# Substitutions in a minibinder against a Listeria LXG domain-containing protein

The target is an LXG domain-containing protein from Listeria, possibly a single domain of it: MSKEVNLQQDEYNKISQKLSETHKQIISDLSKQCKEIKKLVAKDGCFQVNDLSPKITELLSVIDSDLIDGFEQVFESSETSISSFIEIISNCDTIC

The starting minibinder is: NALEELISLLKILISILKKGKKAYRSITDEFIKKGPKVKSTFSYMESIINYLENTVSDFEDFIKSN

In silico complex, binder last:
């Protein structure tokens, strides 16, 4: 019984590490691409058209808040939930 | 032109998000149960993808109209 719990915990810890590595890769790729988009939009006069300007402003706001900071918060929250689940499994075997 | 280049960059961003969503699903399906935080992550990723796809569509429509 404790052998099976230890093997199961090791498996979940490896999955948790793979998830964390995947989160870091996603953030890295997003940050690089968002930087290119910001560079393009920052050129003077490129998007100074009344019909486009409000949509460009909204896009920059989404990039700054929702894509980088928002994903970091959501990824951290999901990693915490998974770590708590693994801890619960370990504590349940200890109690039982 | 610059708007066409912006559309191309946004399509790459959407591709990164879709690839990330697929990788995230593959890893989380290995759990017996998924918590609300995992489900919220999928909803958040889908919401951002939908926003960016709609933004691309709006920019493409602007090009057609001008």
């Amino acid at each position: 019984m404790s052998k099976e719990v230890n093997l199961q915990q090791d498996e979940y810890n490896k999955i948790s590490q793979k998830l964390s590595e995947t989160h870091k890769q996603i953030i890295s790729d997003l940050s690089k691409q968002c930087k290119e988009i910001k560079k393009l939009v920052a050129k003077d006069g490129c998007f100074q058209v009344n019909d486009l300007s409000p949509k460009i402003t909204e896009l920059l706001s989404v990039i700054d808040s929702d894509l980088i900071d928002g994903f970091e918060q959501v990824f951290e929250s999901s990693e915490t939930s998974i770590s708590s689940f693994i801890e619960i499994i370990s504590n349940c075997d200890t109690i039982c | 032109n610059a708007l066409e280049e912006l559309i191309s960059l946004l399509k790459i961003l959407i591709s990164i998000l879709k690839k990330g969503k697929k990788a995230y699903r593959s890893i989380t399906d290995e759990f017996i149960k998924k918590g609300p935080k995992v489900k919220s992550t999928f909803s958040y990723m889908e919401s951002i993808i939908n926003y960016l796809e709609n933004t691309v569509s709006d920019f493409e429509d602007f090009i057609k109209s001008n």

All structures and binding effects described here are computed predictions, not measurements.

## 1. p.Leu9Phe

Leu9, in the binder's first helix, lies against target Glu36, Ile37 and Leu40 and makes a backbone hydrogen bond to Gln33. With phenylalanine here, predicted binding is essentially unchanged, so the starting design remains the parent, the best design so far. The ring keeps the same partners, suggesting that this patch accepts a larger hydrophobic group without rewarding it.

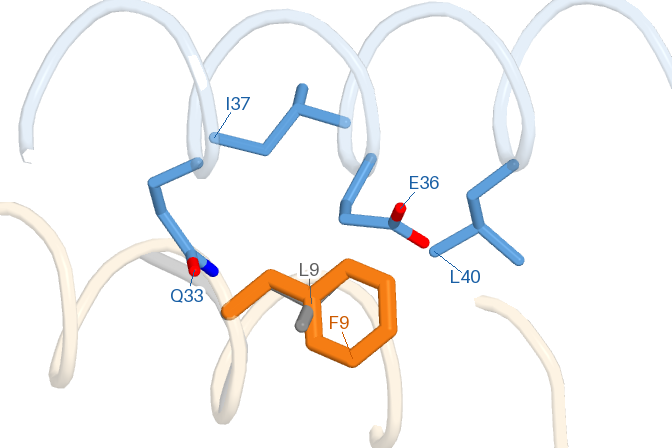
Binder p.Leu9Phe, with the old side chain gray, the new one orange and target Gln33, Glu36, Ile37 and Leu40 blue. Dashes in these pictures mark polar contacts in a single prediction; the text goes by what most predictions agree on, which may be fewer bonds.

## 2. p.Ile27Val

Further along the first helix, Ile27 touches target Lys18, Leu19 and Thr22. The valine variant, one carbon smaller, performs about as well as the parent in silico and is set aside. Valine still reaches Lys18 and Leu19 but loses Thr22, a contact that apparently contributes little.

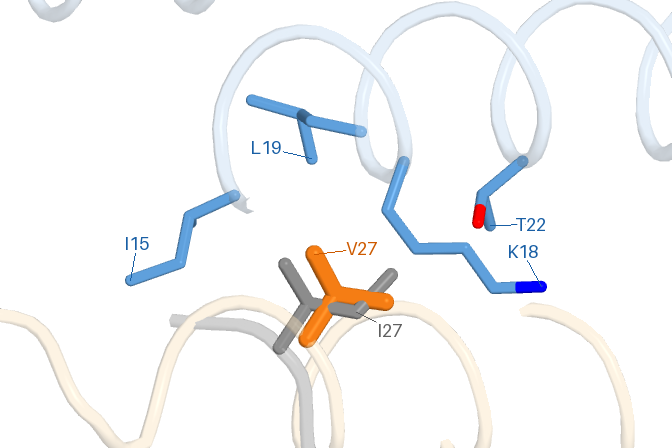
Binder p.Ile27Val beside target Ile15, Lys18, Leu19 and Thr22.

## 3. p.Tyr44Phe

In the binder's second helix, Tyr44 rests on target Gly70, Phe71 and Val74 and hydrogen-bonds to the backbone of Asp66. Removing its hydroxyl has a neutral predicted effect, and the parent stays. The hydrogen bond disappears, but the ring contacts persist and binder Met45 now reaches target Phe75. The ring probably matters more than the hydroxyl.

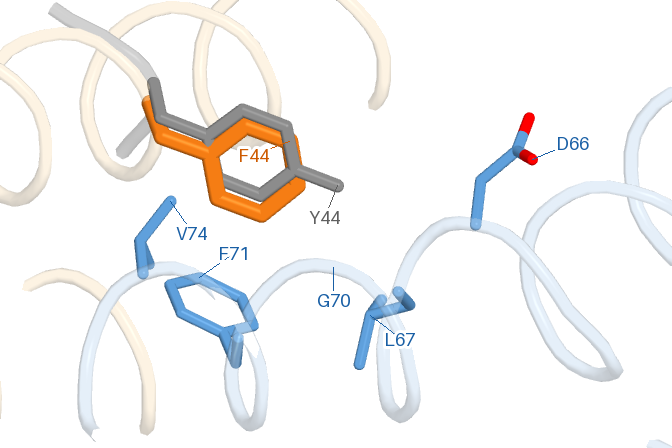
Binder p.Tyr44Phe with target Asp66, Leu67, Gly70, Phe71 and Val74.

## 4. p.Ile12Thr

Ile12, in the first helix, touches only target Gln33. When threonine replaces it, the modelled interface neither improves nor deteriorates, and the parent is kept. Threonine, branched like isoleucine but smaller and polar, maintains the contact. A polar partner such as glutamine seems to have little need of a hydrophobic neighbour.

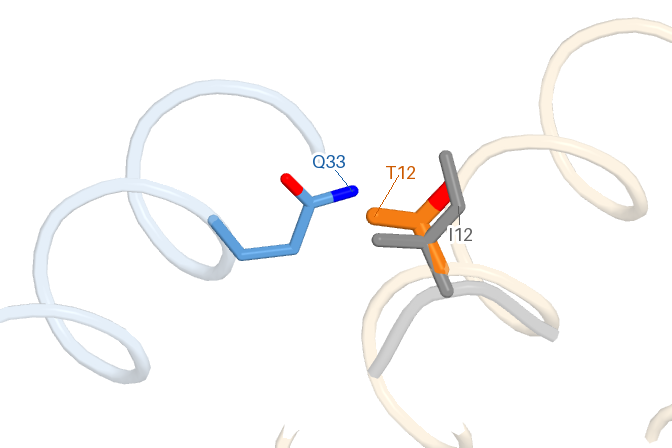
Binder p.Ile12Thr next to target Gln33.

## 5. p.Met45Phe

The flexible side chain of Met45, in the second helix, meets target Phe71. Substituting phenylalanine is predicted to improve binding, and this variant becomes the parent.

The new ring contacts both Phe71 and Phe75 of the target. Nearby, binder Thr41 gains a hydrogen bond to target Ser78, while binder Val38 loses target Ile82. A likely explanation is that a broad, rigid ring covers this aromatic patch more fully than methionine and gives up less freedom in doing so.

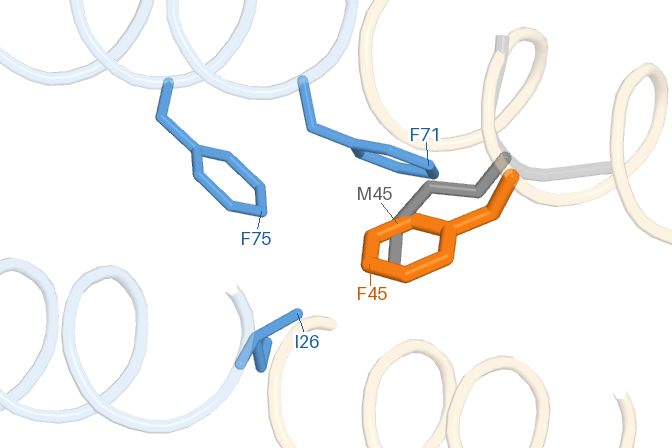
Binder p.Met45Phe with target Ile26, Phe71 and Phe75.

## 6. p.Pro36Gly

Pro36 sits in the loop between the binder's helices and has no consistent contact with the target. The glycine variant outperforms the parent in silico, so Gly36 is carried forward alongside Phe45.

Glycine itself only grazes target Tyr12 and Phe85, but its surroundings shift. Among other changes, binder Lys34 forms a salt bridge with target Glu11, and binder Lys37 leaves target Ser77 and Ser81. Proline restricts the backbone whereas glycine frees it, so the benefit plausibly comes from letting the loop and the adjoining helix end settle differently.

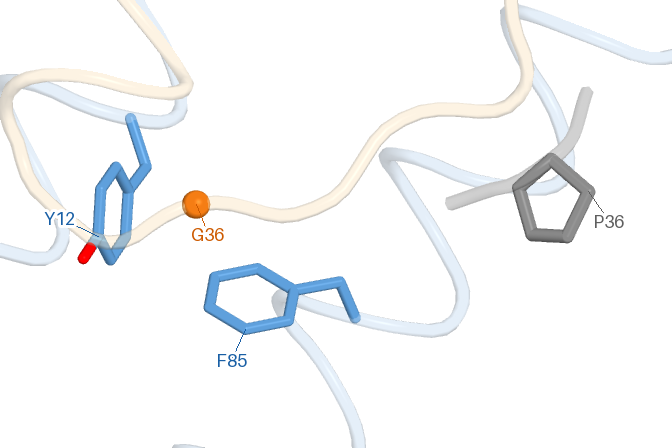
Binder p.Pro36Gly near target Tyr12 and Phe85, with the old binder superimposed on the new pose.

## 7. p.Gly20Phe

Gly20, in the first helix, makes only glancing contact with target Ile26. On replacement by phenylalanine, the modelled interface deteriorates sharply, and the variant is dropped.

The ring reaches target Gln25, Ile26 and Asp29, and binder Tyr24 gains target Phe75, but binder Ile16 loses target Asp29 and Leu30. The added bulk may act as a wedge where the helices need to approach closely. New contacts at the substituted position can come at the expense of its neighbours.

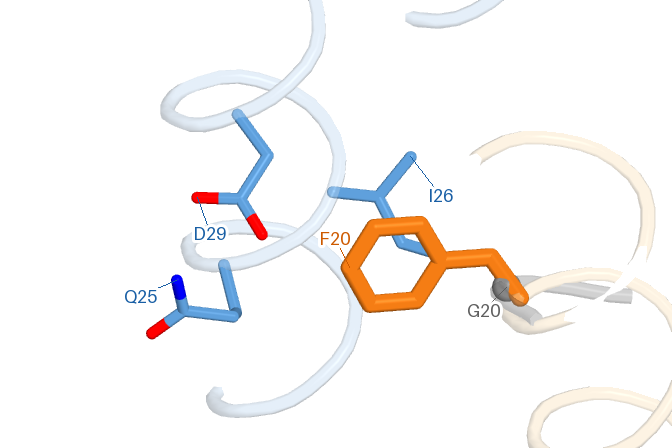
Binder p.Gly20Phe beside target Gln25, Ile26 and Asp29.

## 8. p.Ile12Asn

This variant returns to binder Ile12, the neighbour of target Gln33, and introduces asparagine. Predicted binding hardly moves, leaving the parent in place. Asn12 still touches Gln33, although binder Leu9 loses its backbone hydrogen bond to that residue, and binder Lys39 gains a hydrogen bond to target Ser77. Together with the threonine result, this suggests that position 12 need not be hydrophobic.

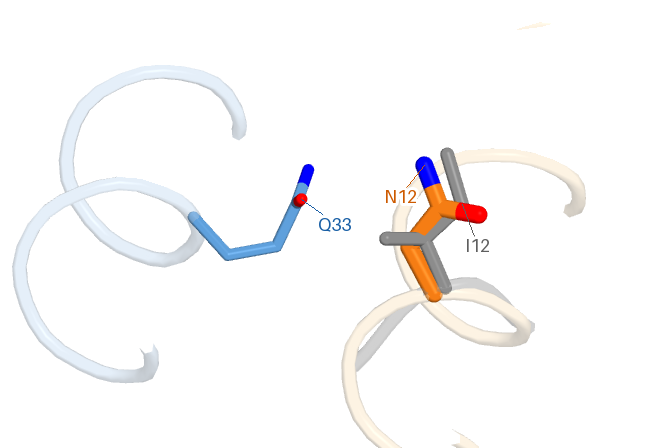
Binder p.Ile12Asn next to target Gln33.

## 9. p.Leu10Tyr

Leu10, in the first helix, makes a hydrophobic contact with target Leu59. The predicted effect of tyrosine here is strongly negative, and the parent is retained.

Tyrosine touches target Ile37, Leu59 and Ile63. Despite some gains elsewhere, binder Leu6 loses target Leu59, and binder Asp58 and Phe62 lose their packing against target Lys55 and Asp51, respectively. The long ring with its polar tip probably fits this nonpolar site poorly, disturbing both binder helices.

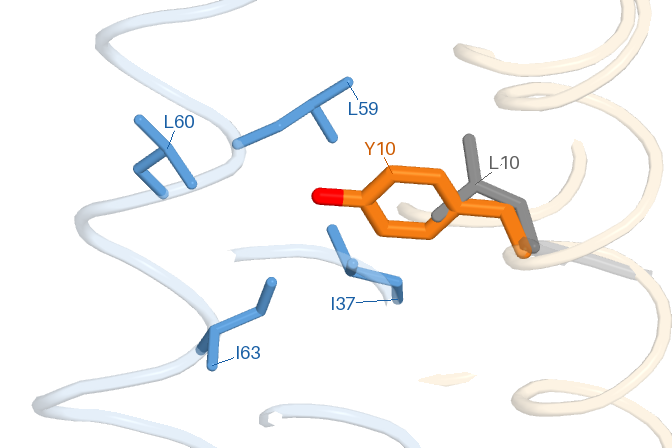
Binder p.Leu10Tyr among target Ile37, Leu59, Leu60 and Ile63.

## 10. p.Lys37Glu

In the parent, loop residue Lys37 leans on target Phe85. Reversing its charge with glutamate makes no appreciable difference in silico, and the substitution is not kept. Glu37 meets the same ring, so the contact likely relies on the methylene groups that both side chains offer, whatever the charge at the tip.

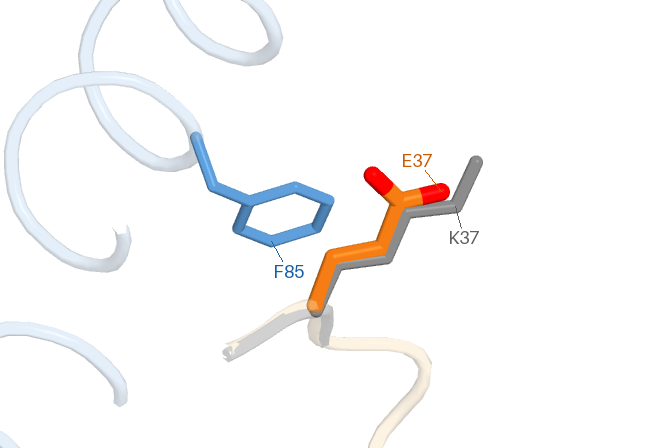
Binder p.Lys37Glu beside target Phe85.

## 11. p.Ile27Glu

Glutamate now replaces binder Ile27, putting a negative charge by its target partners Lys18, Leu19 and Thr22. The modelled interface holds level, and the parent is unchanged. Glu27 keeps these partners and adds a hydrogen bond to Thr22, though no salt bridge to Lys18 appears. The cost of partly shielding a charge from water may cancel the value of the new bond.

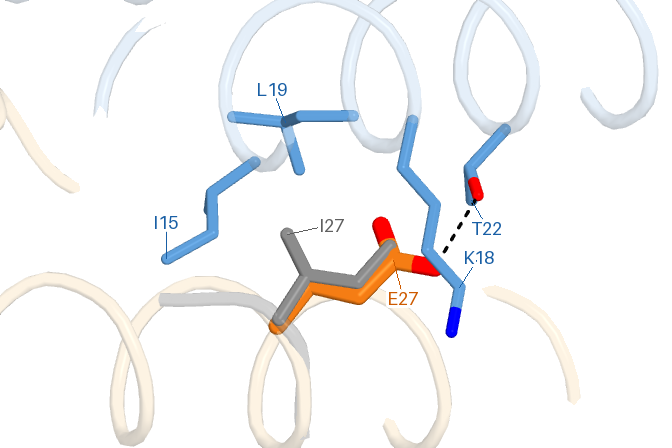
Binder p.Ile27Glu with target Ile15, Lys18, Leu19 and Thr22.

## 12. p.Ile48Ala

Ile48, in the second helix, contacts target Phe71. Trimming it to alanine is predicted to leave binding much as it is, so the parent stands. Alanine still touches Phe71, and binder Leu13 picks up target Cys34. The extra bulk seems dispensable, perhaps because binder Tyr44 and Phe45 already cover the same ring.

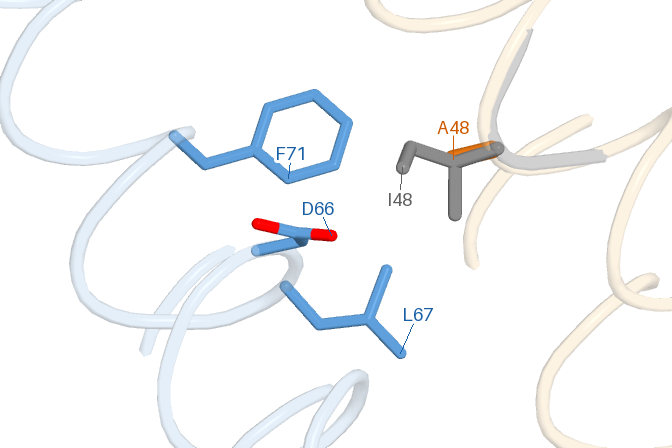
Binder p.Ile48Ala near target Asp66, Leu67 and Phe71.

## 13. p.Ala2Ser

At the binder's amino terminus, Ala2 sits against Asp44 and Phe47 in a target loop. The serine variant roughly matches the parent in silico and is not adopted. Serine preserves those contacts and hydrogen-bonds to Asp44. Such a bond at the end of an interface probably gains little, because water can satisfy the same groups.

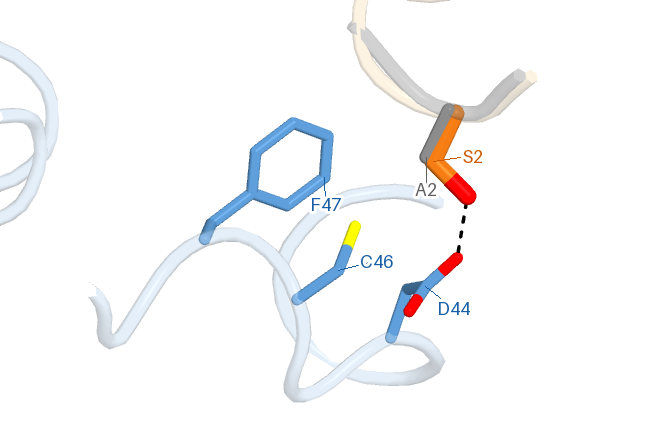
Binder p.Ala2Ser with target Asp44, Cys46 and Phe47.

## 14. p.Phe31Glu

Late in the first helix, Phe31 nestles among target Tyr12, Ile15, Ile82 and Phe85. Exchanging it for glutamate is predicted to impair binding, and the parent keeps its phenylalanine.

Glu31 manages only a faint contact with Tyr12. Binder Lys34 also loses its salt bridge with target Glu11 and its backbone hydrogen bond to Tyr12. A carboxylate appears unable to stand in for a ring in this hydrophobic cluster, and new contacts from binder Lys37 and Thr41 do not seem to compensate.

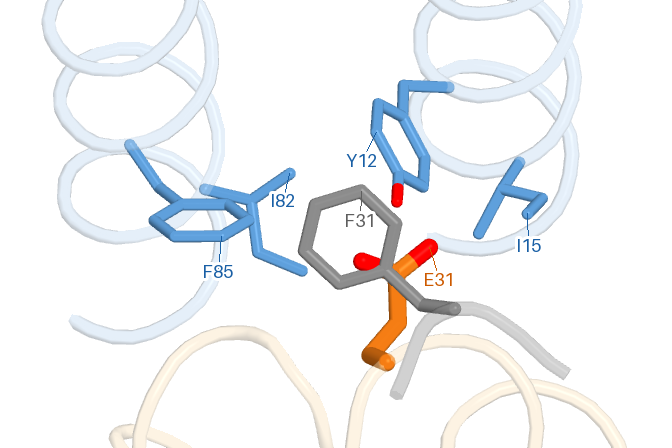
Binder p.Phe31Glu among target Tyr12, Ile15, Ile82 and Phe85.

## 15. p.Ile27Leu

Here binder Ile27, still against target Lys18, Leu19 and Thr22, becomes its isomer leucine. The predicted effect is negligible, and the parent carries on. Like valine, leucine retains Lys18 and Leu19 but lets go of Thr22. Since valine, glutamate and leucine all fare similarly, this position appears tolerant of both shape and charge.

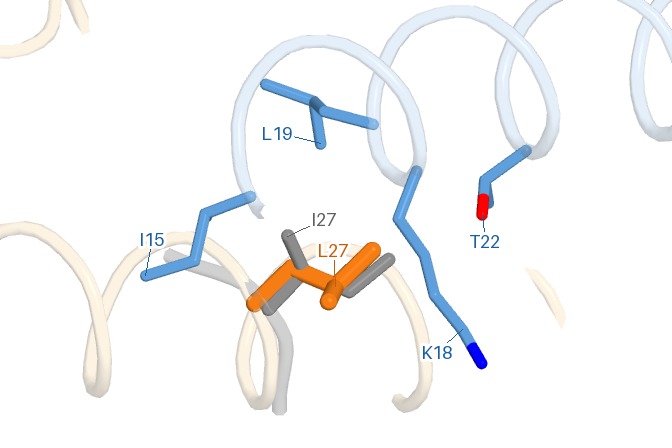
Binder p.Ile27Leu beside target Ile15, Lys18, Leu19 and Thr22.

## 16. p.Tyr24Asp

Tyr24, in the first helix, lies against target Leu19 and His23 and hydrogen-bonds to Ser78. With the much shorter aspartate, the modelled interface improves, and the variant becomes the parent.

Asp24 trades the tyrosine's contacts for a hydrogen bond to His23. Binder Thr28 now reaches target Leu19, and binder Ala2 and Leu13 regain target Cys46 and Ile37, respectively. A carboxylate is a good acceptor for a histidine hydrogen bond, and removing the ring may also let the helix seat more closely. This variant cannot separate the two effects.

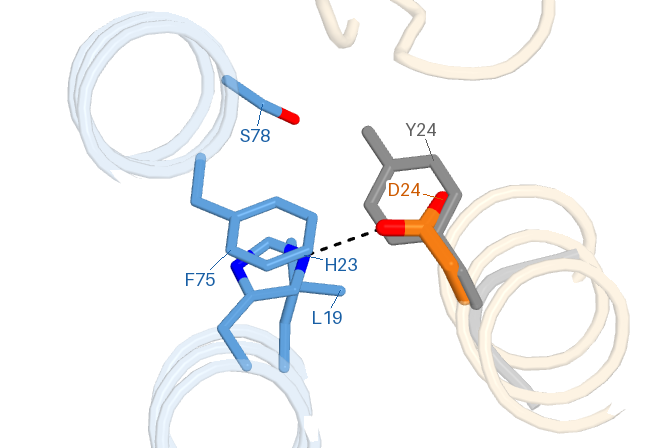
Binder p.Tyr24Asp with target Leu19, His23, Phe75 and Ser78.

## The final design and what this target favors

The best design combines p.Met45Phe, p.Pro36Gly and p.Tyr24Asp, and it outperforms the start in silico by a wide margin: NALEELISLLKILISILKKGKKADRSITDEFIKKGGKVKSTFSYFESIINYLENTVSDFEDFIKSN

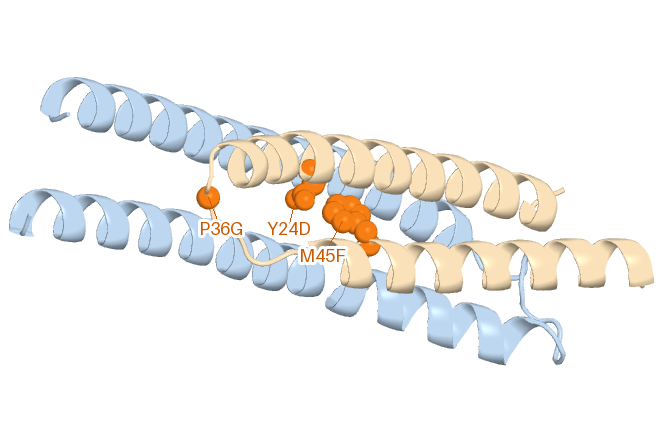
The final complex, with the target pale blue, the binder pale orange and the side chains that differ from the start as orange spheres.

The predictions favor two binder helices laid along a largely hydrophobic target surface. They favor phenylalanine at binder position 31, among target Tyr12, Ile15, Ile82 and Phe85, and at position 45, against target Phe71 and Phe75. Leucine suits position 10, facing target Leu59. Binder Leu6, Leu13, Ile16, Leu17 and Phe59 extend the modelled hydrophobic face, and binder Asp58 forms a salt bridge with target Lys55, but no variant tests these residues.

Elsewhere, smaller residues are favored: glycine at binder position 20, a flexible glycine at loop position 36, and aspartate at position 24 to pair with target His23. Binder positions 2, 9, 12, 27, 37, 44 and 48 tolerate the substitutions tried, although position 44 is tested only with an aromatic ring.

The predictions argue against a bulky ring at position 20, tyrosine at position 10 and a negative charge at position 31. They also suggest judging each substitution by its effect on the whole interface, since an added contact or hydrogen bond does not by itself improve predicted binding.